# A minibinder against a DUF6283 family protein

A phenylalanine on one of the target's helices offers a binder a flat, nonpolar ring to lean on. Leucines lie nearby, and beyond them are charged side chains and a glycine whose backbone is open to hydrogen bonding. The target is a DUF6283 family protein from Actinomycetes, possibly just one domain of it, and the binder is a 69-residue minibinder.

Target sequence: MDDQQIGPPVPRPCASCPYRRDAPSGVWHASEYAKLPRYDAETGLQPGGLFQCHQNDGADARRRICAGWAGCHDGDELLALRLAVFSGQISPETAQSVVNYRSPVPLFDSGAEAAIHGVRDIDIPDSAALRAIEKIRRVRGDISETA

Starting binder: PPKLFLETAEDLLDFVKELLSDMKKAGMAEDAEELLKDFEEALKKAKSTEEEREALEAFIKEHLRRRDR

Backbone model:
């Protein structure tokens, strides 16, 4: 077993996941939102890297594939997934979990829609966004990338 | 349907052609033709599964590099 592998998506996208229709706007840096539309492209034009969860909501310290990313995009068309299996960065079982993943909460129809929503309030985040940012900072302890 | 798990030389070539088709649609036909030629030559010379994997690794590296320049 290679315990350095990136883990499968958690069953439920975290509350600040940029792919959730109910996520507050402006939680993440503009550079993070800019990544999302690139995964809407044809497979051969997509980013080669997995979109990983920015927040671990449990005791599990292992890096994980973003559940919103897995639910929003078609896993069969994700270049990053195919490259990660080829390189051994994820197990075949993890790759299959992404392909089969269904979000229990509503997601945007595309990375572009998610990004448009995410950047809407980025300069003046409302109270819900500020609470999400503070929760992320508290959980991560040493990082303030979201604000 | 696209294969997640690339097992045979045919799987590798199909994957490469899929990515290069997308490059051609994006106006990078000369890059795509060069990458295909290089990959097919490397695959033809490969004498083991490991050498086939090395051919694909080299292709992936150049594919990503050319898209980002």
């Amino acid at each position: 077993m290679d315990d350095q592998q990136i883990g499968p998506p958690v069953p439920r996208p975290c509350a600040s996941c940029p792919y959730r229709r109910d996520a507050p706007s402006g939680v993440w840096h503009a550079s993070e939102y800019a990544k999302l539309p690139r995964y809407d492209a044809e497979t051969g034009l997509q980013p080669g890297g997995l979109f990983q969860c920015h927040q671990n909501d449990g005791a599990d310290a292992r890096r994980r594939i973003c559940a919103g990313w897995a639910g929003c995009h078609d896993g069969d068309e994700l270049l990053a997934l195919r490259l990660a299996v080829f390189s051994g960065q994820i197990s075949p079982e993890t790759a299959q979990s992404v392909v089969n993943y269904r979000s229990p909460v509503p997601l945007f129809d595309s990375g572009a829609e998610a990004a448009i929503h995410g950047v809407r309030d980025i300069d003046i985040p409302d109270s819900a966004a500020l609470r999400a940012i503070e929760k992320i900072r508290r959980v991560r302890g040493d990082i303030s990338e979201t604000a | 349907p696209p294969k997640l798990f690339l097992e045979t030389a045919e799987d590798l070539l199909d994957f490469v052609k899929e990515l290069l088709s997308d490059m051609k649609k994006a106006g990078m036909a000369e890059d795509a033709e060069e990458l295909l030629k290089d990959f097919e030559e490397a695959l033809k010379k490969a004498k083991s599964t490991e050498e086939e994997r090395e051919a694909l690794e080299a292709f992936i590296k150049e594919h990503l590099r050319r898209r980002d320049r």

All structures and binding effects described here are computed predictions, not measurements. Each candidate is made from, and compared with, the best design so far, called the parent.

At the start, the binder's first helix runs past target L79, R82 and L83 toward target E42–L45. Its third helix stretches from target F86 to the same region around G44, while its N-terminal loop reaches target D76, P92 and A95.

## 1. F15M/T49S

Predicted affinity after F15M/T49S stands above that of the parent. Binder F15 rests on target L79, R82 and L83, whereas the slimmer methionine only brushes them. Position 49 has no lasting target contact as either residue. Meanwhile binder P2 leaves target D76, and binder K3 settles beside target R82, despite their shared charge, forming a salt bridge with target E77. This rearrangement may account for the gain, though neither mutation is tested alone. The candidate becomes the parent.

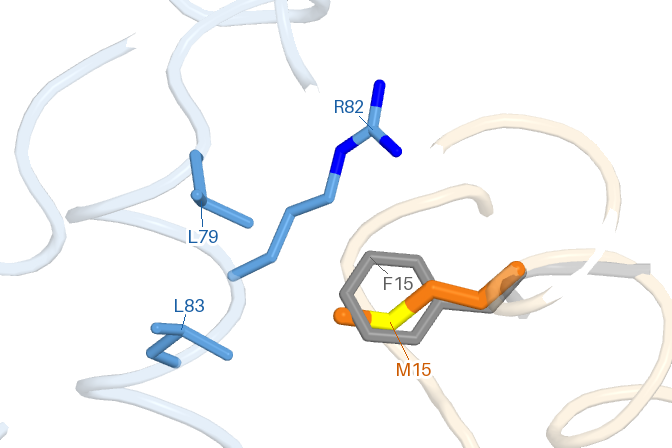
F15M beside target L79, R82 and L83, with the old side chain gray, the new one orange and target residues blue. These views use one predicted model apiece and draw its polar contacts as dashes; some don't hold up in repeat predictions, and the text doesn't count them.

## 2. L12I/I60T/R67Y

The binder is changed by L12I/I60T/R67Y, and the predicted result is severely impaired binding. Binder R67 hydrogen-bonds to the backbone of target G44 and Q46 and lies against L45. Tyrosine gives up all of this and merely grazes target R38. Binder T60 still meets target L83, but I12 loses a faint contact with target F86. The lost hydrogen bonds are the likeliest cost, since a rigid ring cannot reproduce arginine's flexible reach and multiple donors.

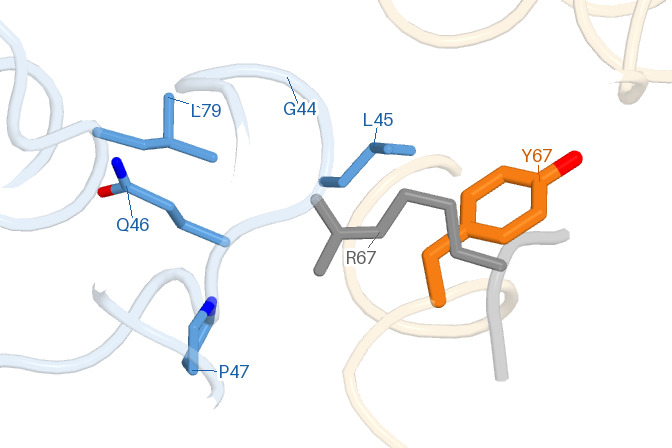
R67Y with target G44, L45, Q46, P47 and L79.

## 3. D22Y/R67I

The D22Y/R67I variant is dropped, as it is predicted to bind far worse. Binder Y22 spreads across target E42–L45, and binder I67 retains contact with target L45. Neither keeps its predecessor's backbone hydrogen bonds, to target T43 and G44 from D22 and to G44 and Q46 from R67. The bridge from binder K3 to target E77 also breaks. Nonpolar contact seems a poor substitute for polar partners along this backbone.

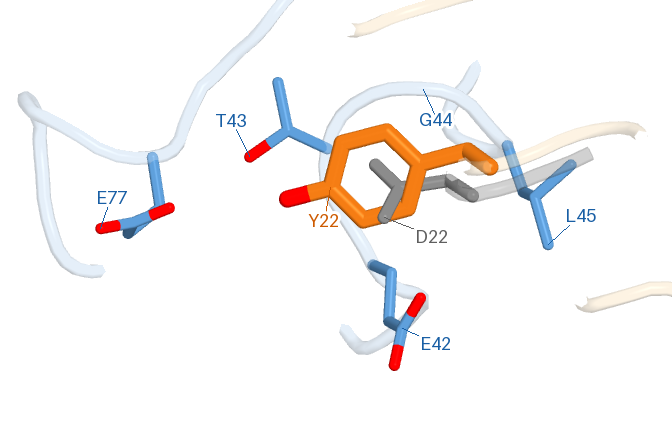
D22Y with target E42, T43, G44, L45 and E77.

## 4. P1E/E57Y

Following P1E/E57Y, predicted binding is sharply reduced, and no reliable bound arrangement emerges. In the parent, binder P1 grazes target D76 and binder E57 lies against target F86. A glutamate near D76 could be repelled, or a tyrosine could crowd F86, but the contacts cannot settle the matter.

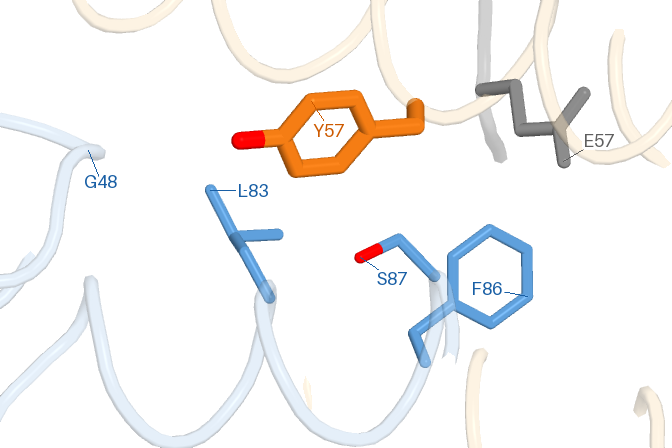
E57Y with target G48, L83, F86 and S87.

## 5. M15K/R53Y

With M15K/R53Y, predicted affinity falls far below the parent's, and the binder's placement becomes uncertain. Lysine at position 15 would bring a positive charge near target R82 and the leucines L79 and L83. Binder R53 both leans on target F86 and hydrogen-bonds to its backbone, a double role that tyrosine may be unable to fill.

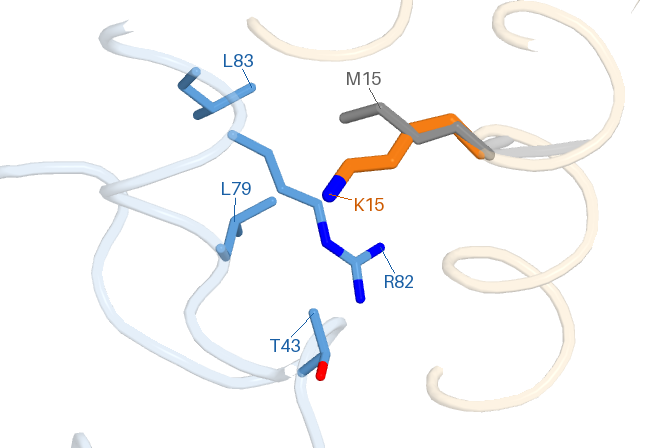
M15K, laid onto the parent's pose, with target T43, L79, R82 and L83.

## 6. D22Q/M28L/A58D

The mutations D22Q/M28L/A58D impair modelled binding. Glutamine removes the like-charge pairing of binder D22 with target E42, and binder K25 gains a salt bridge to that glutamate. However, Q22 keeps the backbone hydrogen bond to target G44 while losing the one to T43, and neither it nor binder H63 sits snugly on G44 any longer. Binder L28 just reaches target L45, and D58 stays off the interface. Close fit may matter more here than charge relief.

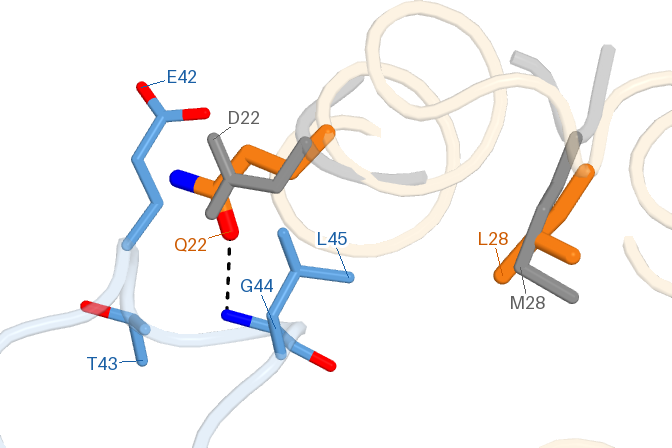
D22Q and M28L with target E42, T43, G44 and L45.

## 7. L19I/A26L

The L19I/A26L variant is set aside, with much weaker predicted binding and no dependable pose. The parent's L19 nestles against target T43, G44 and L79, and its small A26 meets target L45. Isoleucine branches closer to the backbone than leucine does, while leucine needs more room than alanine. Either could spoil a close fit.

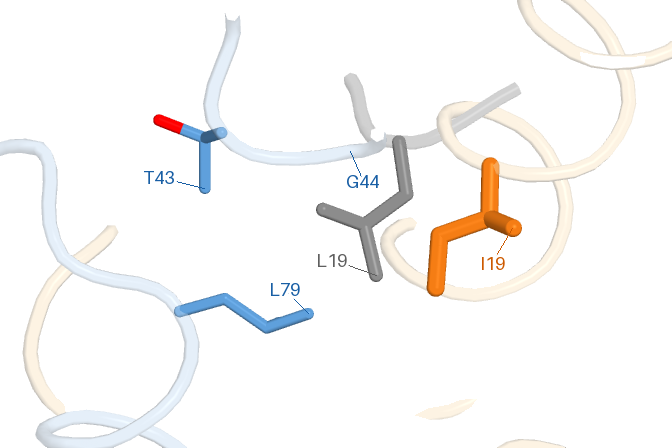
L19I with target T43, G44 and L79.

## 8. K3L/A26Y

After K3L/A26Y, computed binding is greatly reduced. Binder L3 rests on target L81 and R82 but cannot form lysine's salt bridge with target E77. Its neighbor L4 shifts from target L81 and A95 toward P92. Binder Y26 still touches target L45, so the clearest damage lies in the N-terminal loop, although the extra bulk at 26 may contribute.

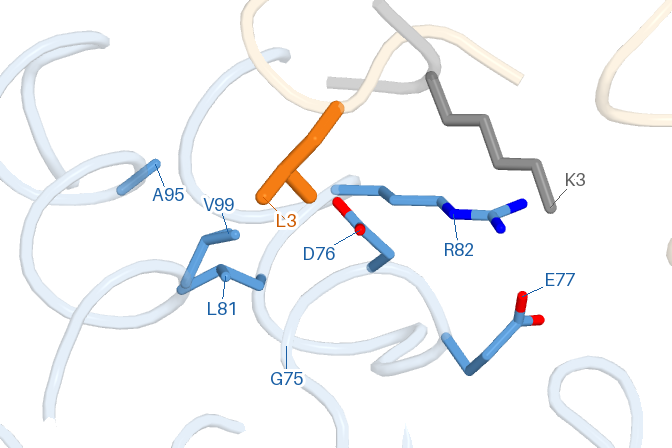
K3L with target G75, D76, E77, L81, R82, A95 and V99.

## 9. F5Y/L6A

Expected affinity after F5Y/L6A lies far below that of the parent, with no trustworthy model of the complex. In the parent, F5 sits on target P92 and L6 on target F86. Adding a hydroxyl to one and trimming the other plausibly weakens the loop's hydrophobic hold.

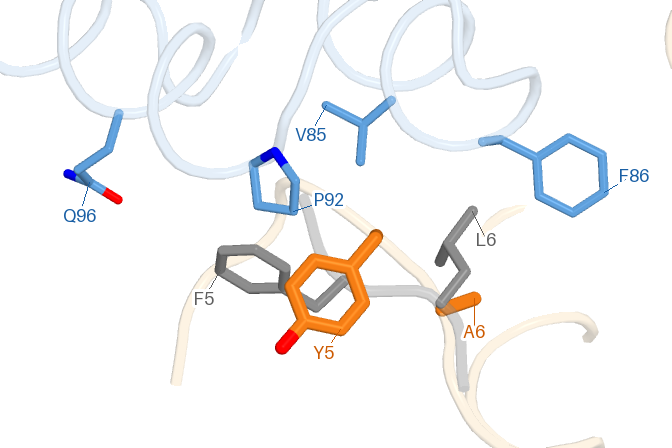
F5Y and L6A with target V85, F86, P92 and Q96.

## 10. L20A/D22N

Introducing L20A/D22N brings a large predicted impairment. Binder N22 remains against target E42 and G44 but loses aspartate's backbone hydrogen bonds, despite its similar size. Binder K3 also parts from target E77 and R82. Position 20 has no steady contact with the target, so any effect of alanine is probably indirect, perhaps through the binder's own packing.

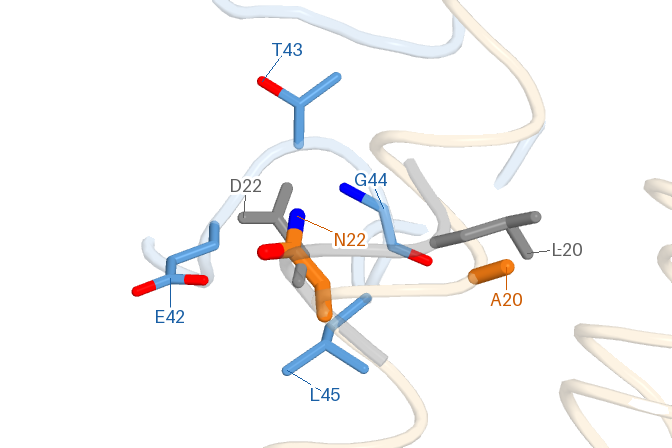
D22N and L20A with target E42, T43, G44 and L45.

## 11. M15Y/L19D/L56W

The M15Y/L19D/L56W variant is rejected: it is predicted to bind far worse and finds no convincing pose. Aspartate puts a charge where binder L19 meets target T43, G44 and L79. Tyrosine and tryptophan add bulk near target L83 and F86, respectively. Burying the charge looks costly, but the three effects cannot be separated.

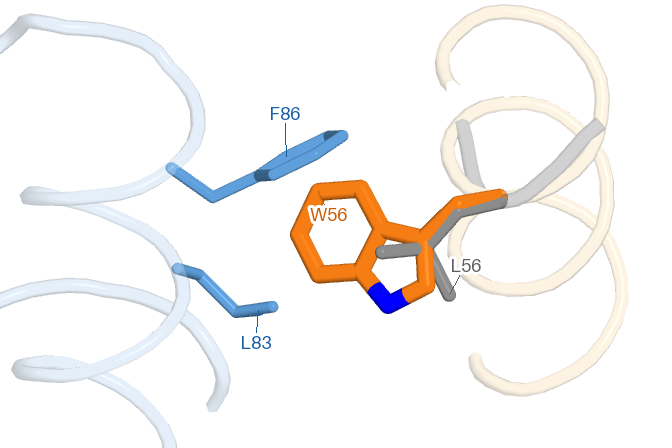
L56W, laid onto the parent's pose, with target L83 and F86.

## 12. L4I/L19W/I60Y

Following L4I/L19W/I60Y, modelled binding drops steeply and the binding mode is unresolved. All three positions make contact in the parent: L4 with target L81, R82 and A95, L19 with target T43, G44 and L79, and I60 with target L83. The replacements remain largely hydrophobic, which suggests a problem of shape or size.

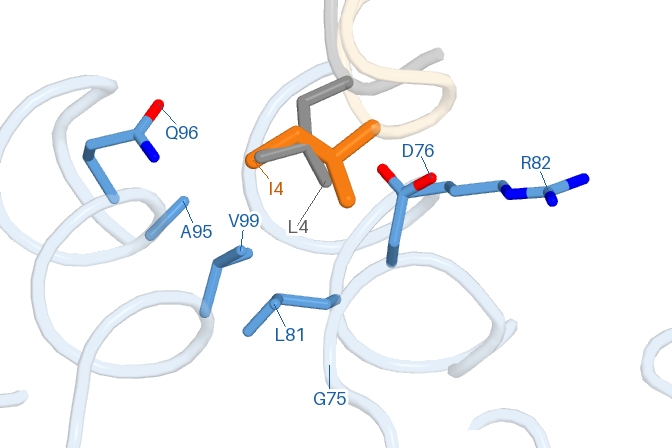
L4I with target G75, D76, L81, R82, A95, Q96 and V99.

## 13. K24A/L56F

K24A/L56F raises predicted affinity above the parent's. Binder L56 rests on target F86, while phenylalanine reaches both F86 and L83, a good match of an aromatic ring to a nonpolar patch. Binder L12 also closes on target F86, and binder M15 on target R82. Position 24 stays clear of the target, so F56 is the likelier cause, though it is not isolated. This candidate is the new parent.

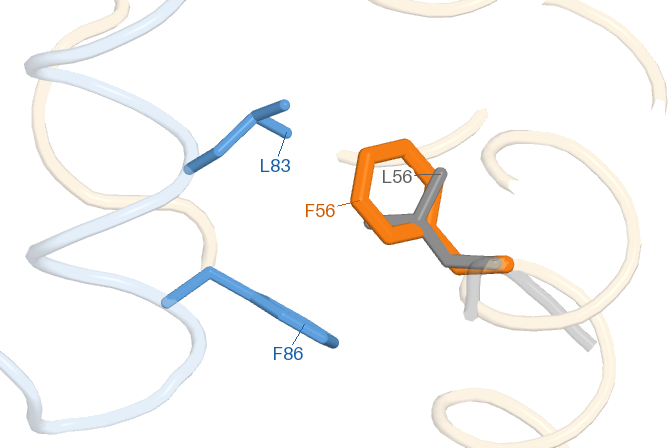
L56F with target L83 and F86.

## 14. F5H/D22E

The binder next receives F5H/D22E, which severely impairs predicted binding and leaves its position in doubt. Histidine offers a smaller, more polar ring where binder F5 covers target V85 and P92. Glutamate keeps the charge of binder D22, but its extra length may disturb the hydrogen bond to the backbone of target G44.

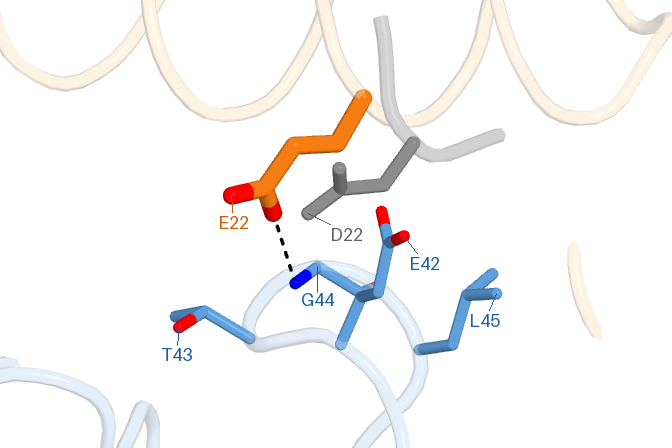
D22E with target E42, T43, G44 and L45.

## 15. L12E/L19Y

The L12E/L19Y variant is discarded, with far poorer predicted binding and no credible docking. Glutamate replaces binder L12's nonpolar contact with target F86 by a charged group. Tyrosine, like the other replacements for binder L19, may not fit the space beside target T43, G44 and L79.

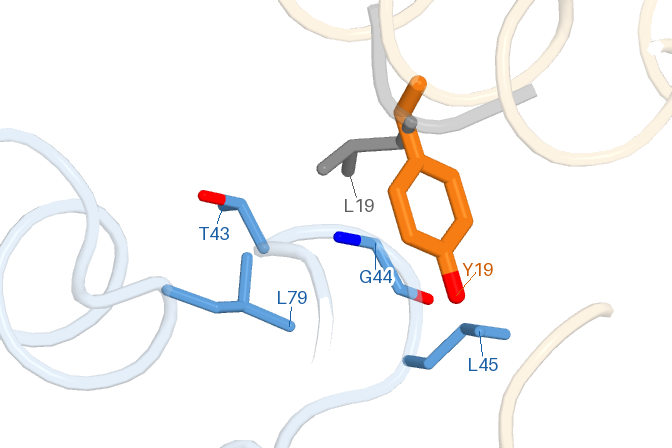
L19Y, laid onto the parent's pose, with target T43, G44, L45 and L79.

## 16. L12F/H63F/L64F

Following L12F/H63F/L64F, predicted binding is enhanced. Binder L64 has no steady target contact, but F64 reaches target G48, L79 and L83. Binder F63 trades histidine's hydrogen bond for close contact with target G44, and F12 stays on target F86. Binder M15 gains target L83 as F56 releases it. Broader coverage of the target's leucines may explain the improvement, though no single ring can be credited. All three mutations are kept.

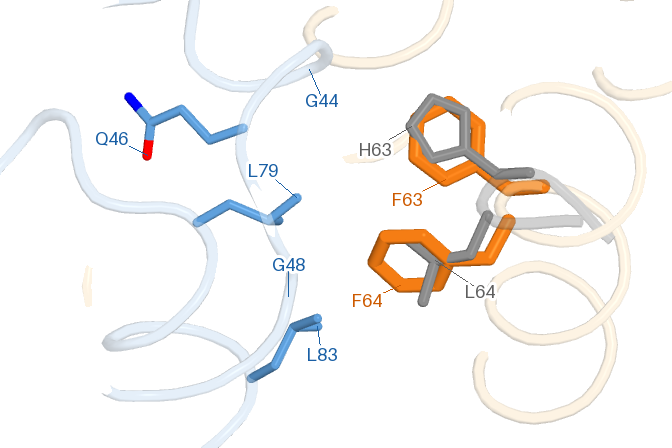
L64F and H63F with target G44, Q46, G48, L79 and L83.

## The resulting design

Candidate 16 is the best overall, carrying L12F/F15M/K24A/T49S/L56F/H63F/L64F. It is predicted to bind far better than the starting design, and its interface is modelled with confidence.

Final binder: PPKLFLETAEDFLDMVKELLSDMAKAGMAEDAEELLKDFEEALKKAKSSEEEREAFEAFIKEFFRRRDR

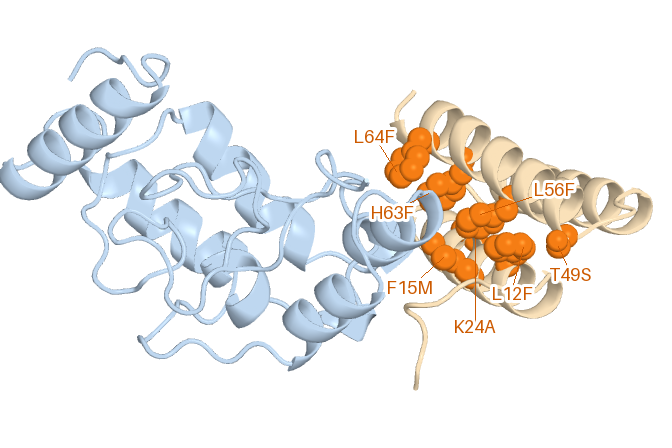
The whole final complex, with the target pale blue, the binder pale orange and side chains that differ from the start as orange spheres.

## What this target wants

The predictions favor hydrophobic cover over target L79, L83 and F86. The binder supplies it through phenylalanines at 12, 56 and 64, methionine at 15, leucine at 19 and isoleucine at 60, with R53 and E57 also flanking F86. Binder L4 and F5 extend that cover to target L81, V85, P92, A95 and V99.

Around target G44, they favor precise polar contacts: binder D22 and R67 hydrogen-bond to the backbone even though each lies near a like charge. Binder F63 lies on G44, and the small A26 meets target L45. Salt bridges from binder K3 to target E77 and from binder E18 to target R82 complete the interface.

The models argue against replacing binder L19, D22 or R67, enlarging A26, removing the charge of K3, or adding polarity at 5, 12, 15 or 19. Because every candidate combines mutations, these preferences are inferences rather than proven effects of single residues.